# Nanobody substitutions against a bacterial ATP phosphoribosyltransferase

Target, ATP phosphoribosyltransferase (possibly a single domain): MGEMPAAKQQLIDKLLTRIQGVIQARESKYIMMHAPTERLDEVIALLPGAERPTILPLAGDQQRVAMHMVSSETLFWETMEKLKALGASSILVLPIEKMME

Starting nanobody: EVQLVESGGGLVQAGESLRLSCAASGSISDVIMWGWYRQPPGKQREGVAAIFDNDGTTYAESVKGRFAISKANAKNTVYLQMNSLRPEDTAVYYCKVIIGRVAYWGQGTQVTVSS

Predicted structure:
Amino acid sequence: MGEMPAAKQQLIDKLLTRIQGVIQARESKYIMMHAPTERLDEVIALLPGAERPTILPLAGDQQRVAMHMVSSETLFWETMEKLKALGASSILVLPIEKMME
Amino acid sequence: EVQLVESGGGLVQAGESLRLSCAASGSISDVIMWGWYRQPPGKQREGVAAIFDNDGTTYAESVKGRFAISKANAKNTVYLQMNSLRPEDTAVYYCKVIIGRVAYWGQGTQVTVSS
């Protein structure tokens, strides 16, 4: 790797960062669900790759919350079944087209 | 390790009010949720109220409009204002906090409401 002009290296660095962001978005998922408030810690424990969740109240339902976040891991069907057994519902695993941290 | 200490319980008559407090030990960060739960005599523990980091709240239907949850982040403390108390509100009340991915529970405080 020889010496390069600073302007060329900056362009290469920007390109590499954008390529890494596309790869990371393909591996990450956006998870959404209605989660039981009473067992929320148990739900979170089943999502080891999940970032800090957004939690919002549901219209007309005080027993559950809307919960969603980026996760570095997908949800396998076994995990989704465990989530349902805890009382979660409307469980969605969405692909991410683009993301920036 | 986080320790929770509840206070403010006691014996009151129907229609009166109580305010419960729950303080967490030390300096804590990444609180996801504070919650109040109760266990009536001979029954399973049930959720009463929760407050989230964004100040959103949820309430059990049986206490909605009568109970109010609030928090003081600077004091690592959550409160439950219980108004218009009824005999069926008699229970041991427990504080819970979810920090990161771990839940911590208090030891409970007794609330008894006589008719």

Residues are numbered sequentially along each chain, not by an antibody scheme. All structures and binding outcomes here were predicted from models rather than measured.

The target site comprised a helical face (Leu40, Asp41, Ile44, Ala45), strand residues (Ile55, Leu56, Arg64, Val65) and loops carrying Thr37, Glu38, Arg52, Pro57 and Gln62, among others. The binder's CDR3 lay against the helix, CDR1 met target Arg52, and CDR2 covered the strands. Each variant was built on the best design so far, called the reference, and compared with it.

## The helix edge and the strands

Arg101→Thr shortened a CDR3 residue that packed against target Ile44 and Pro48 and hydrogen-bonded to the backbone of Ile44 and Leu47. Applied to the starting design, it was predicted to disfavor binding. Threonine kept only the Ile44 contact, probably lacking the reach to serve the backbone carbonyls at the helix end.

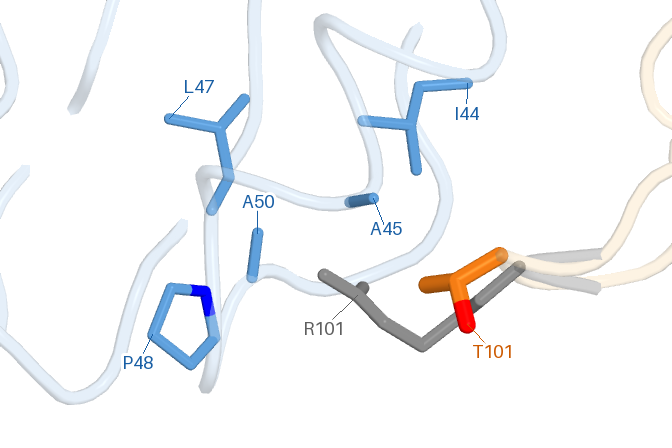
Arg101→Thr near target Ile44, Leu47 and Pro48, with the old side chain gray, the new one orange and target residues blue. In every panel, a dashed line is a polar contact in that particular model; the description keeps to bonds found in a majority of the models.

Next came Phe52→Val in CDR2, where the ring rested on target Ile55 and Val65. Predicted binding worsened. Valine touched Ile55, Leu56 and Pro57 but not Val65, and binder Asp53 replaced Asn54 in hydrogen bonding to the Ile55 backbone. The loop apparently adjusted without making up for the ring's broad nonpolar surface.

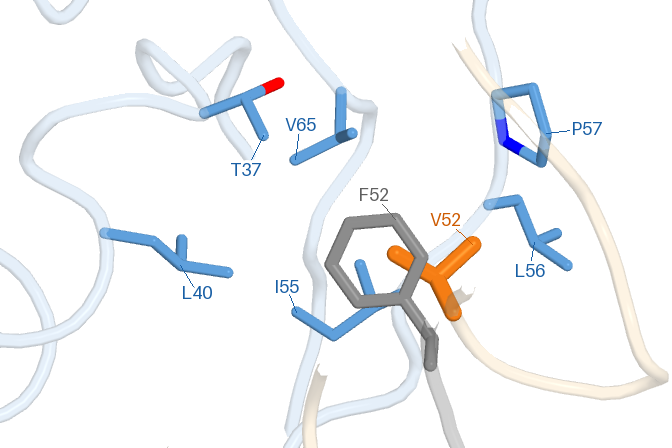
Phe52→Val with target Ile55, Leu56, Pro57 and Val65.

## Nonpolar contacts in CDR1 and CDR3

For Ile32→Thr, at a CDR1 position lying against target Arg52, the model expected binding to fall. The variant could not be placed reliably on the target. A smaller, polar side chain may be a poor partner for the hydrocarbon stem of arginine.

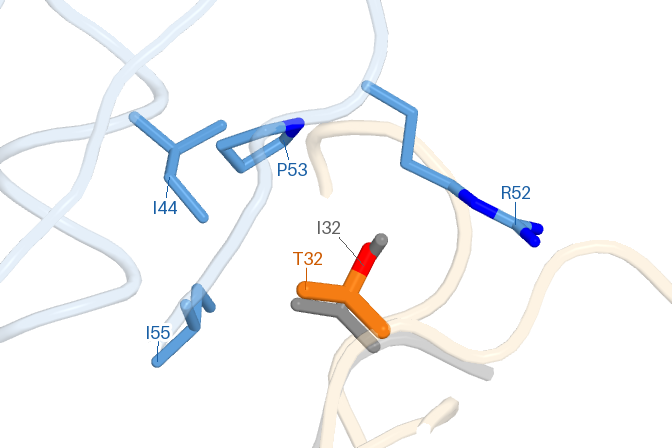
Ile32→Thr with target Ile44, Arg52, Pro53 and Ile55.

Ile98→Ala trimmed a CDR3 side chain that pressed on target Leu40 and Asp41. It was a large setback for predicted binding, and no dependable pose emerged. A lone methyl group presumably left the helical face poorly covered.

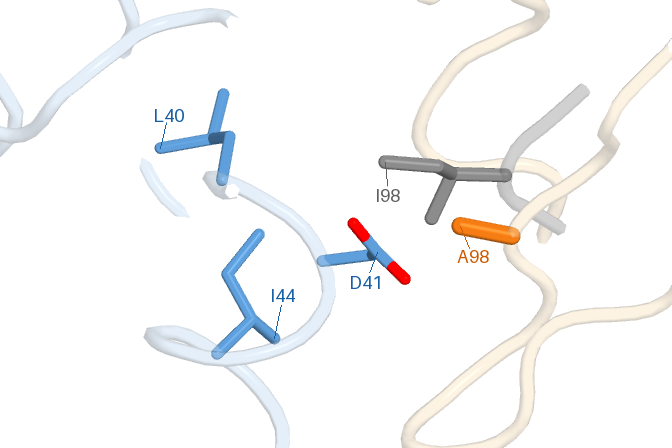
Ile98→Ala with target Leu40, Asp41 and Ile44.

## CDR2 along the target's strands and loops

Tyr59→Glu altered a residue whose backbone hydrogen-bonded to target Gln62. In the model, it was about neutral for binding. Glutamate kept that bond, which likely explains why such a different side chain was tolerated. The starting design remained the reference.

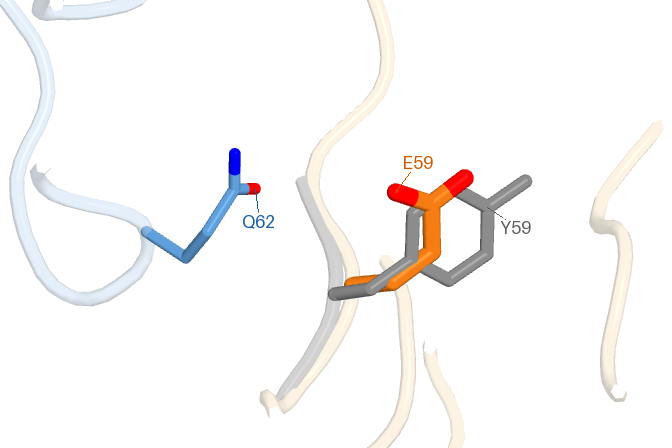
Tyr59→Glu beside target Gln62.

Gly56→Leu added a side chain at a CDR2 position with no consistent target contact. Predicted binding improved greatly. Leucine settled against target Pro57, while binder Ile32 gained contact with Pro53 and binder Phe52 with Leu40. Covering the nonpolar proline ring probably helped, and may have seated the neighboring loops more closely. This variant became the reference.

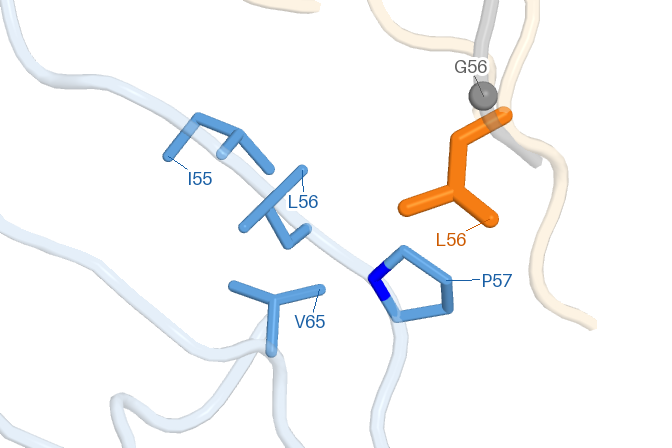
Gly56→Leu with target Ile55, Leu56, Pro57 and Val65.

## CDR1 around target Arg52

Asp30→Asn removed a charge that formed a salt bridge with target Arg52. The model expected binding to hold roughly level. Asparagine hydrogen-bonded to the same arginine, suggesting that a polar partner was sufficient here, perhaps because binder Asp53 also paired with it. Asp30 was retained.

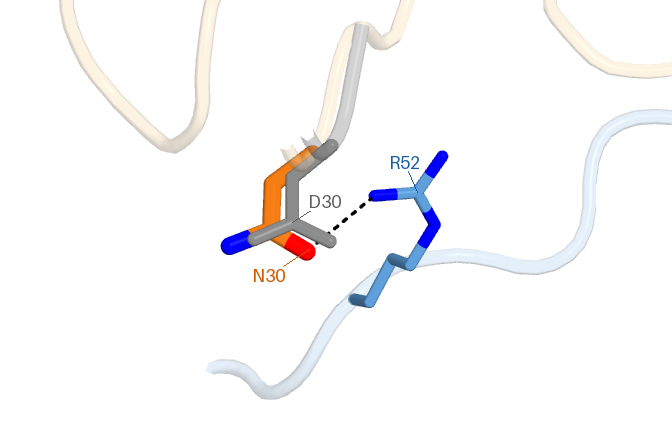
Asp30→Asn beside target Arg52.

Ile32→Val took one carbon from a side chain that now packed on target Pro53. It set predicted binding back. Valine only grazed Leu40, Ile44 and Arg52 of the target. Together with the threonine variant, this suggested that isoleucine's length mattered, and not just its nonpolar character.

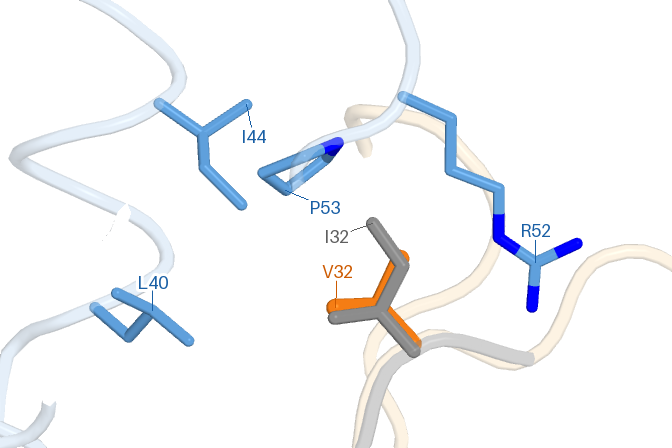
Ile32→Val with target Leu40, Ile44, Arg52 and Pro53.

## The helical face and the adjoining strands

Ala103→Phe enlarged a CDR3 residue that sat against target Asp41. Applied to the reference, it strongly disfavored binding in the model. Phenylalanine found no lasting contact with the target. The space beside the aspartate probably fitted a methyl group but not a ring.

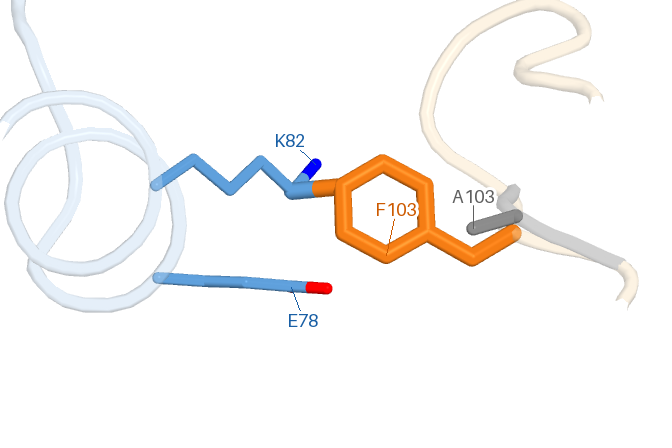
Ala103→Phe with target Glu78 and Lys82, the old binder laid onto the new pose.

Gly100→Val placed a branched side chain in CDR3 where glycine only brushed target Ile44. Predicted binding worsened sharply, and the model settled on no trustworthy pose. So faint a contact did not explain the loss. The loop may need a backbone shape that glycine adopts most easily.

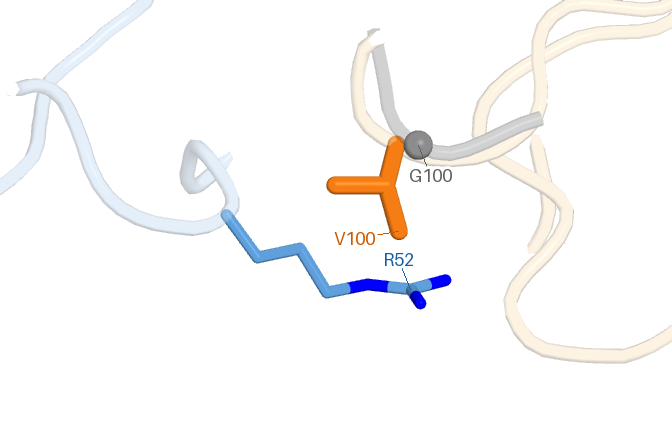
Gly100→Val with target Arg52.

Phe52→Ile replaced the CDR2 ring, which in this reference spanned target Thr37, Leu40, Ile55 and Val65. The model expected a steep fall in binding and gave no reliable placement. As with valine, a compact, branched side chain apparently could not stand in for a flat aromatic one.

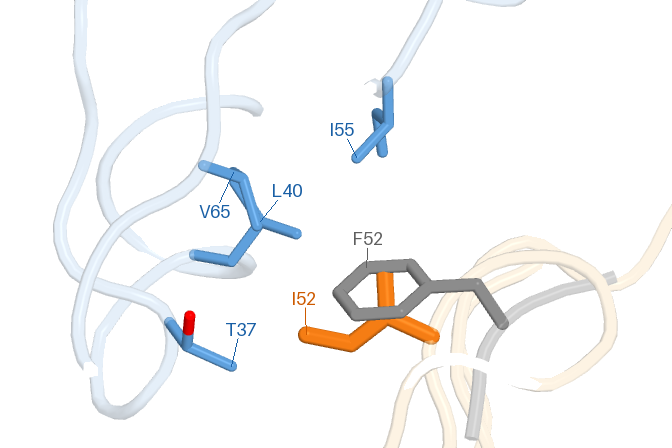
Phe52→Ile with target Thr37, Leu40, Ile55 and Val65.

Gly100→Glu put a flexible, charged side chain at the CDR3 position that skimmed target Ile44. It was a major setback for modelled binding, again without a credible pose. Valine and glutamate have little in common, so the loss of glycine itself was the likelier cause.

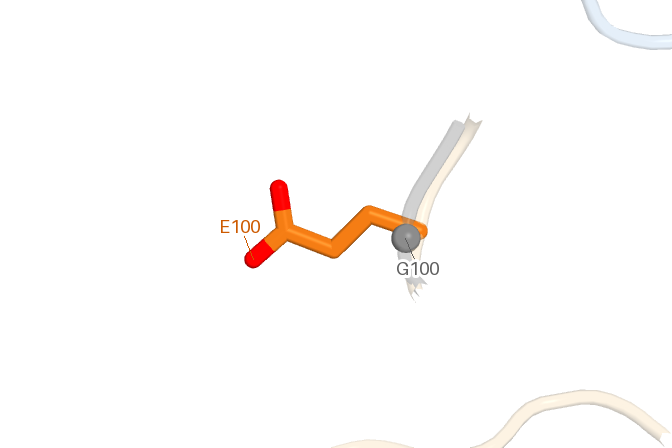
Gly100→Glu, with the variant laid onto the earlier design's pose and no target residue close enough to be drawn.

## Around target Thr37, Glu38 and Asp41

Thr58→Val exchanged a hydroxyl for a methyl group at a CDR2 position in light contact with target Thr37 and Gln62. It was predicted to disfavor binding strongly. Valine packed on Thr37, and binder Ile32 and Lys64 gained contacts with target Ile44 and Gln62, respectively. However, framework residues Tyr37 and Gly47 lost their hold on target Glu38. A nonpolar group in these polar surroundings may have nudged the binder out of position.

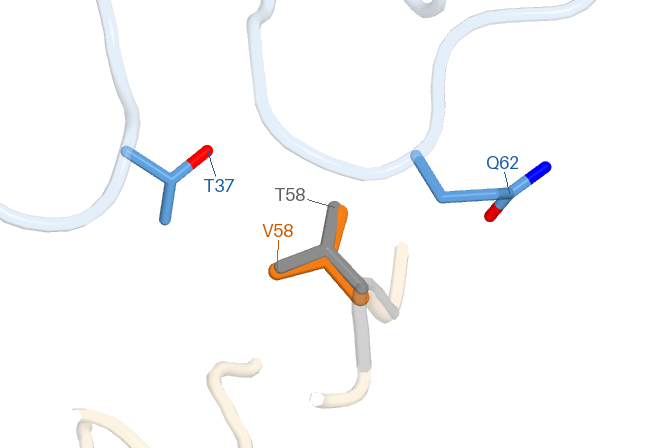
Thr58→Val with target Thr37 and Gln62.

Met33→Asp introduced a charge in CDR1, where methionine lightly touched target Thr37 and Leu40. Predicted binding became much worse, and the pose was uncertain. A carboxylate would probably be costly to bury near Leu40, and might be repelled by the target's Glu38 and Asp41.

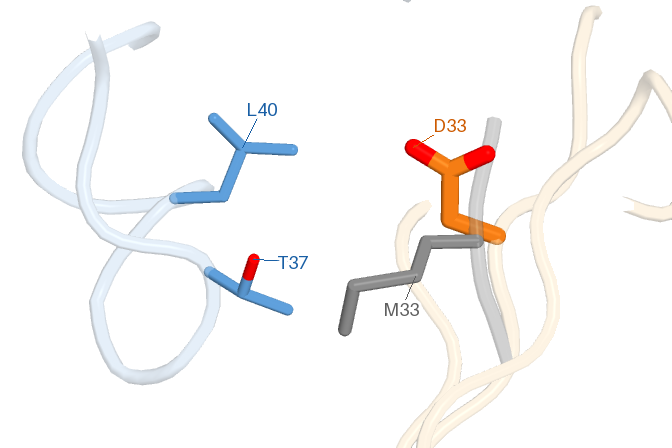
Met33→Asp near target Thr37 and Leu40, with the variant laid onto the earlier design's pose.

For Lys96→Asn, at a CDR3 residue that packed on target Asp41 and formed a salt bridge with it, the model expected binding to fall. Asparagine hardly reached Asp41. Binder Ile98 shifted from target Leu40 to Ile44, and binder Gly47 and Arg101 lost hydrogen bonds to target Glu38 and Ile44, respectively. New packing by binder Met33 on Leu40 and Thr58 on Thr37 did not compensate. The long, positive side chain had likely anchored CDR3 on this acidic patch.

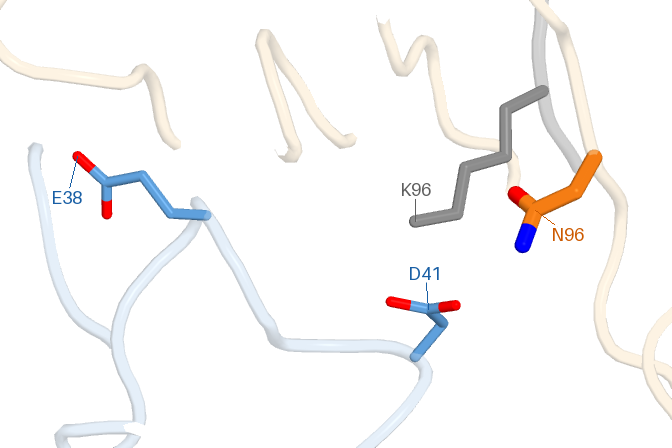
Lys96→Asn with target Glu38 and Asp41.

Thr58→Gln lengthened the CDR2 residue that just touched target Thr37 and Gln62. It was an improvement for predicted binding. Glutamine hydrogen-bonded to target Thr37 and the Arg64 backbone and packed against Gln62. Binder Tyr37 lost its hydrogen bond to the Glu38 backbone, and Phe52 its contact with Leu40, but the new links seemingly outweighed both losses. Unlike valine, glutamine had the reach and polarity to bridge these target segments. This variant became the reference.

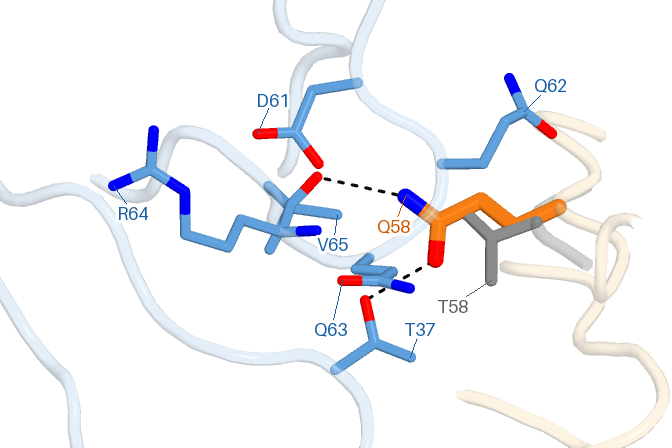
Thr58→Gln with target Thr37, Gln62 and Arg64.

Ala50→Ser added a hydroxyl to a CDR2 residue at the fringe of target Thr37. In the model, it left binding about unchanged. Serine made the same marginal contact, so its hydroxyl apparently found no useful partner. Alanine was kept.

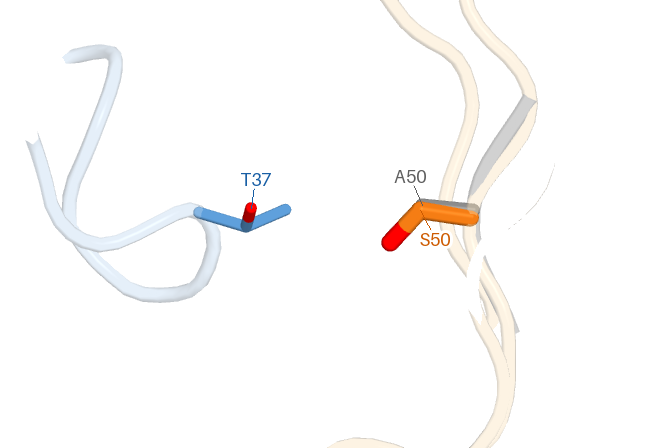
Ala50→Ser beside target Thr37.

## The complex as a whole

The best design carried Gly56→Leu and Thr58→Gln, both in CDR2. It was predicted to bind far better than the starting nanobody, and its interface was modelled with confidence.

Final sequence: EVQLVESGGGLVQAGESLRLSCAASGSISDVIMWGWYRQPPGKQREGVAAIFDNDLTQYAESVKGRFAISKANAKNTVYLQMNSLRPEDTAVYYCKVIIGRVAYWGQGTQVTVSS

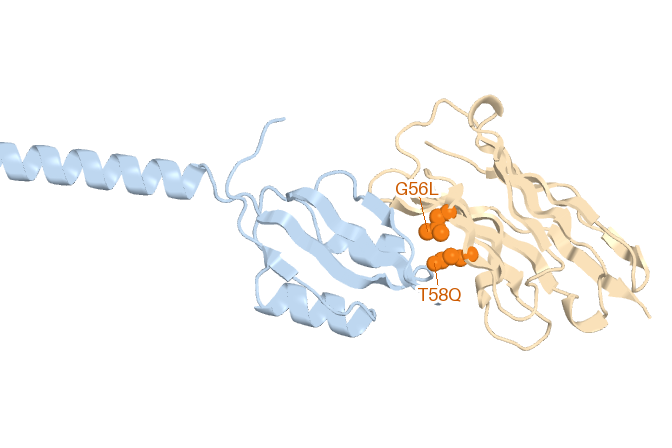
The whole final complex, with the target pale blue, the binder pale orange and the side chains of Gly56→Leu and Thr58→Gln as orange spheres.

## What the predictions favor

On the target's helix, the predictions favored a large nonpolar residue over Leu40 and Asp41 (binder Ile98), a positive partner for Asp41 (Lys96), and a long hydrogen-bond donor for the backbone just past the helix (Arg101). CDR3 also did better with a small residue at 103 and glycine at 100.

Across the strands and loops, they favored an aromatic ring at binder position 52 over target Ile55 and Val65, leucine at 56 against Pro57, and a long, neutral polar side chain at 58 linking Thr37 to the Arg64 backbone. Target Arg52 and Pro53 were best served by isoleucine at binder position 32, with either aspartate or asparagine at 30. Positions 50 and 59 tolerated the substitutions tried.

The changes to avoid, by these predictions, were shrinking binder residues 32, 52, 96, 98 or 101, adding bulk at 100 or 103, placing a negative charge at 33, and putting valine among the polar groups around 58.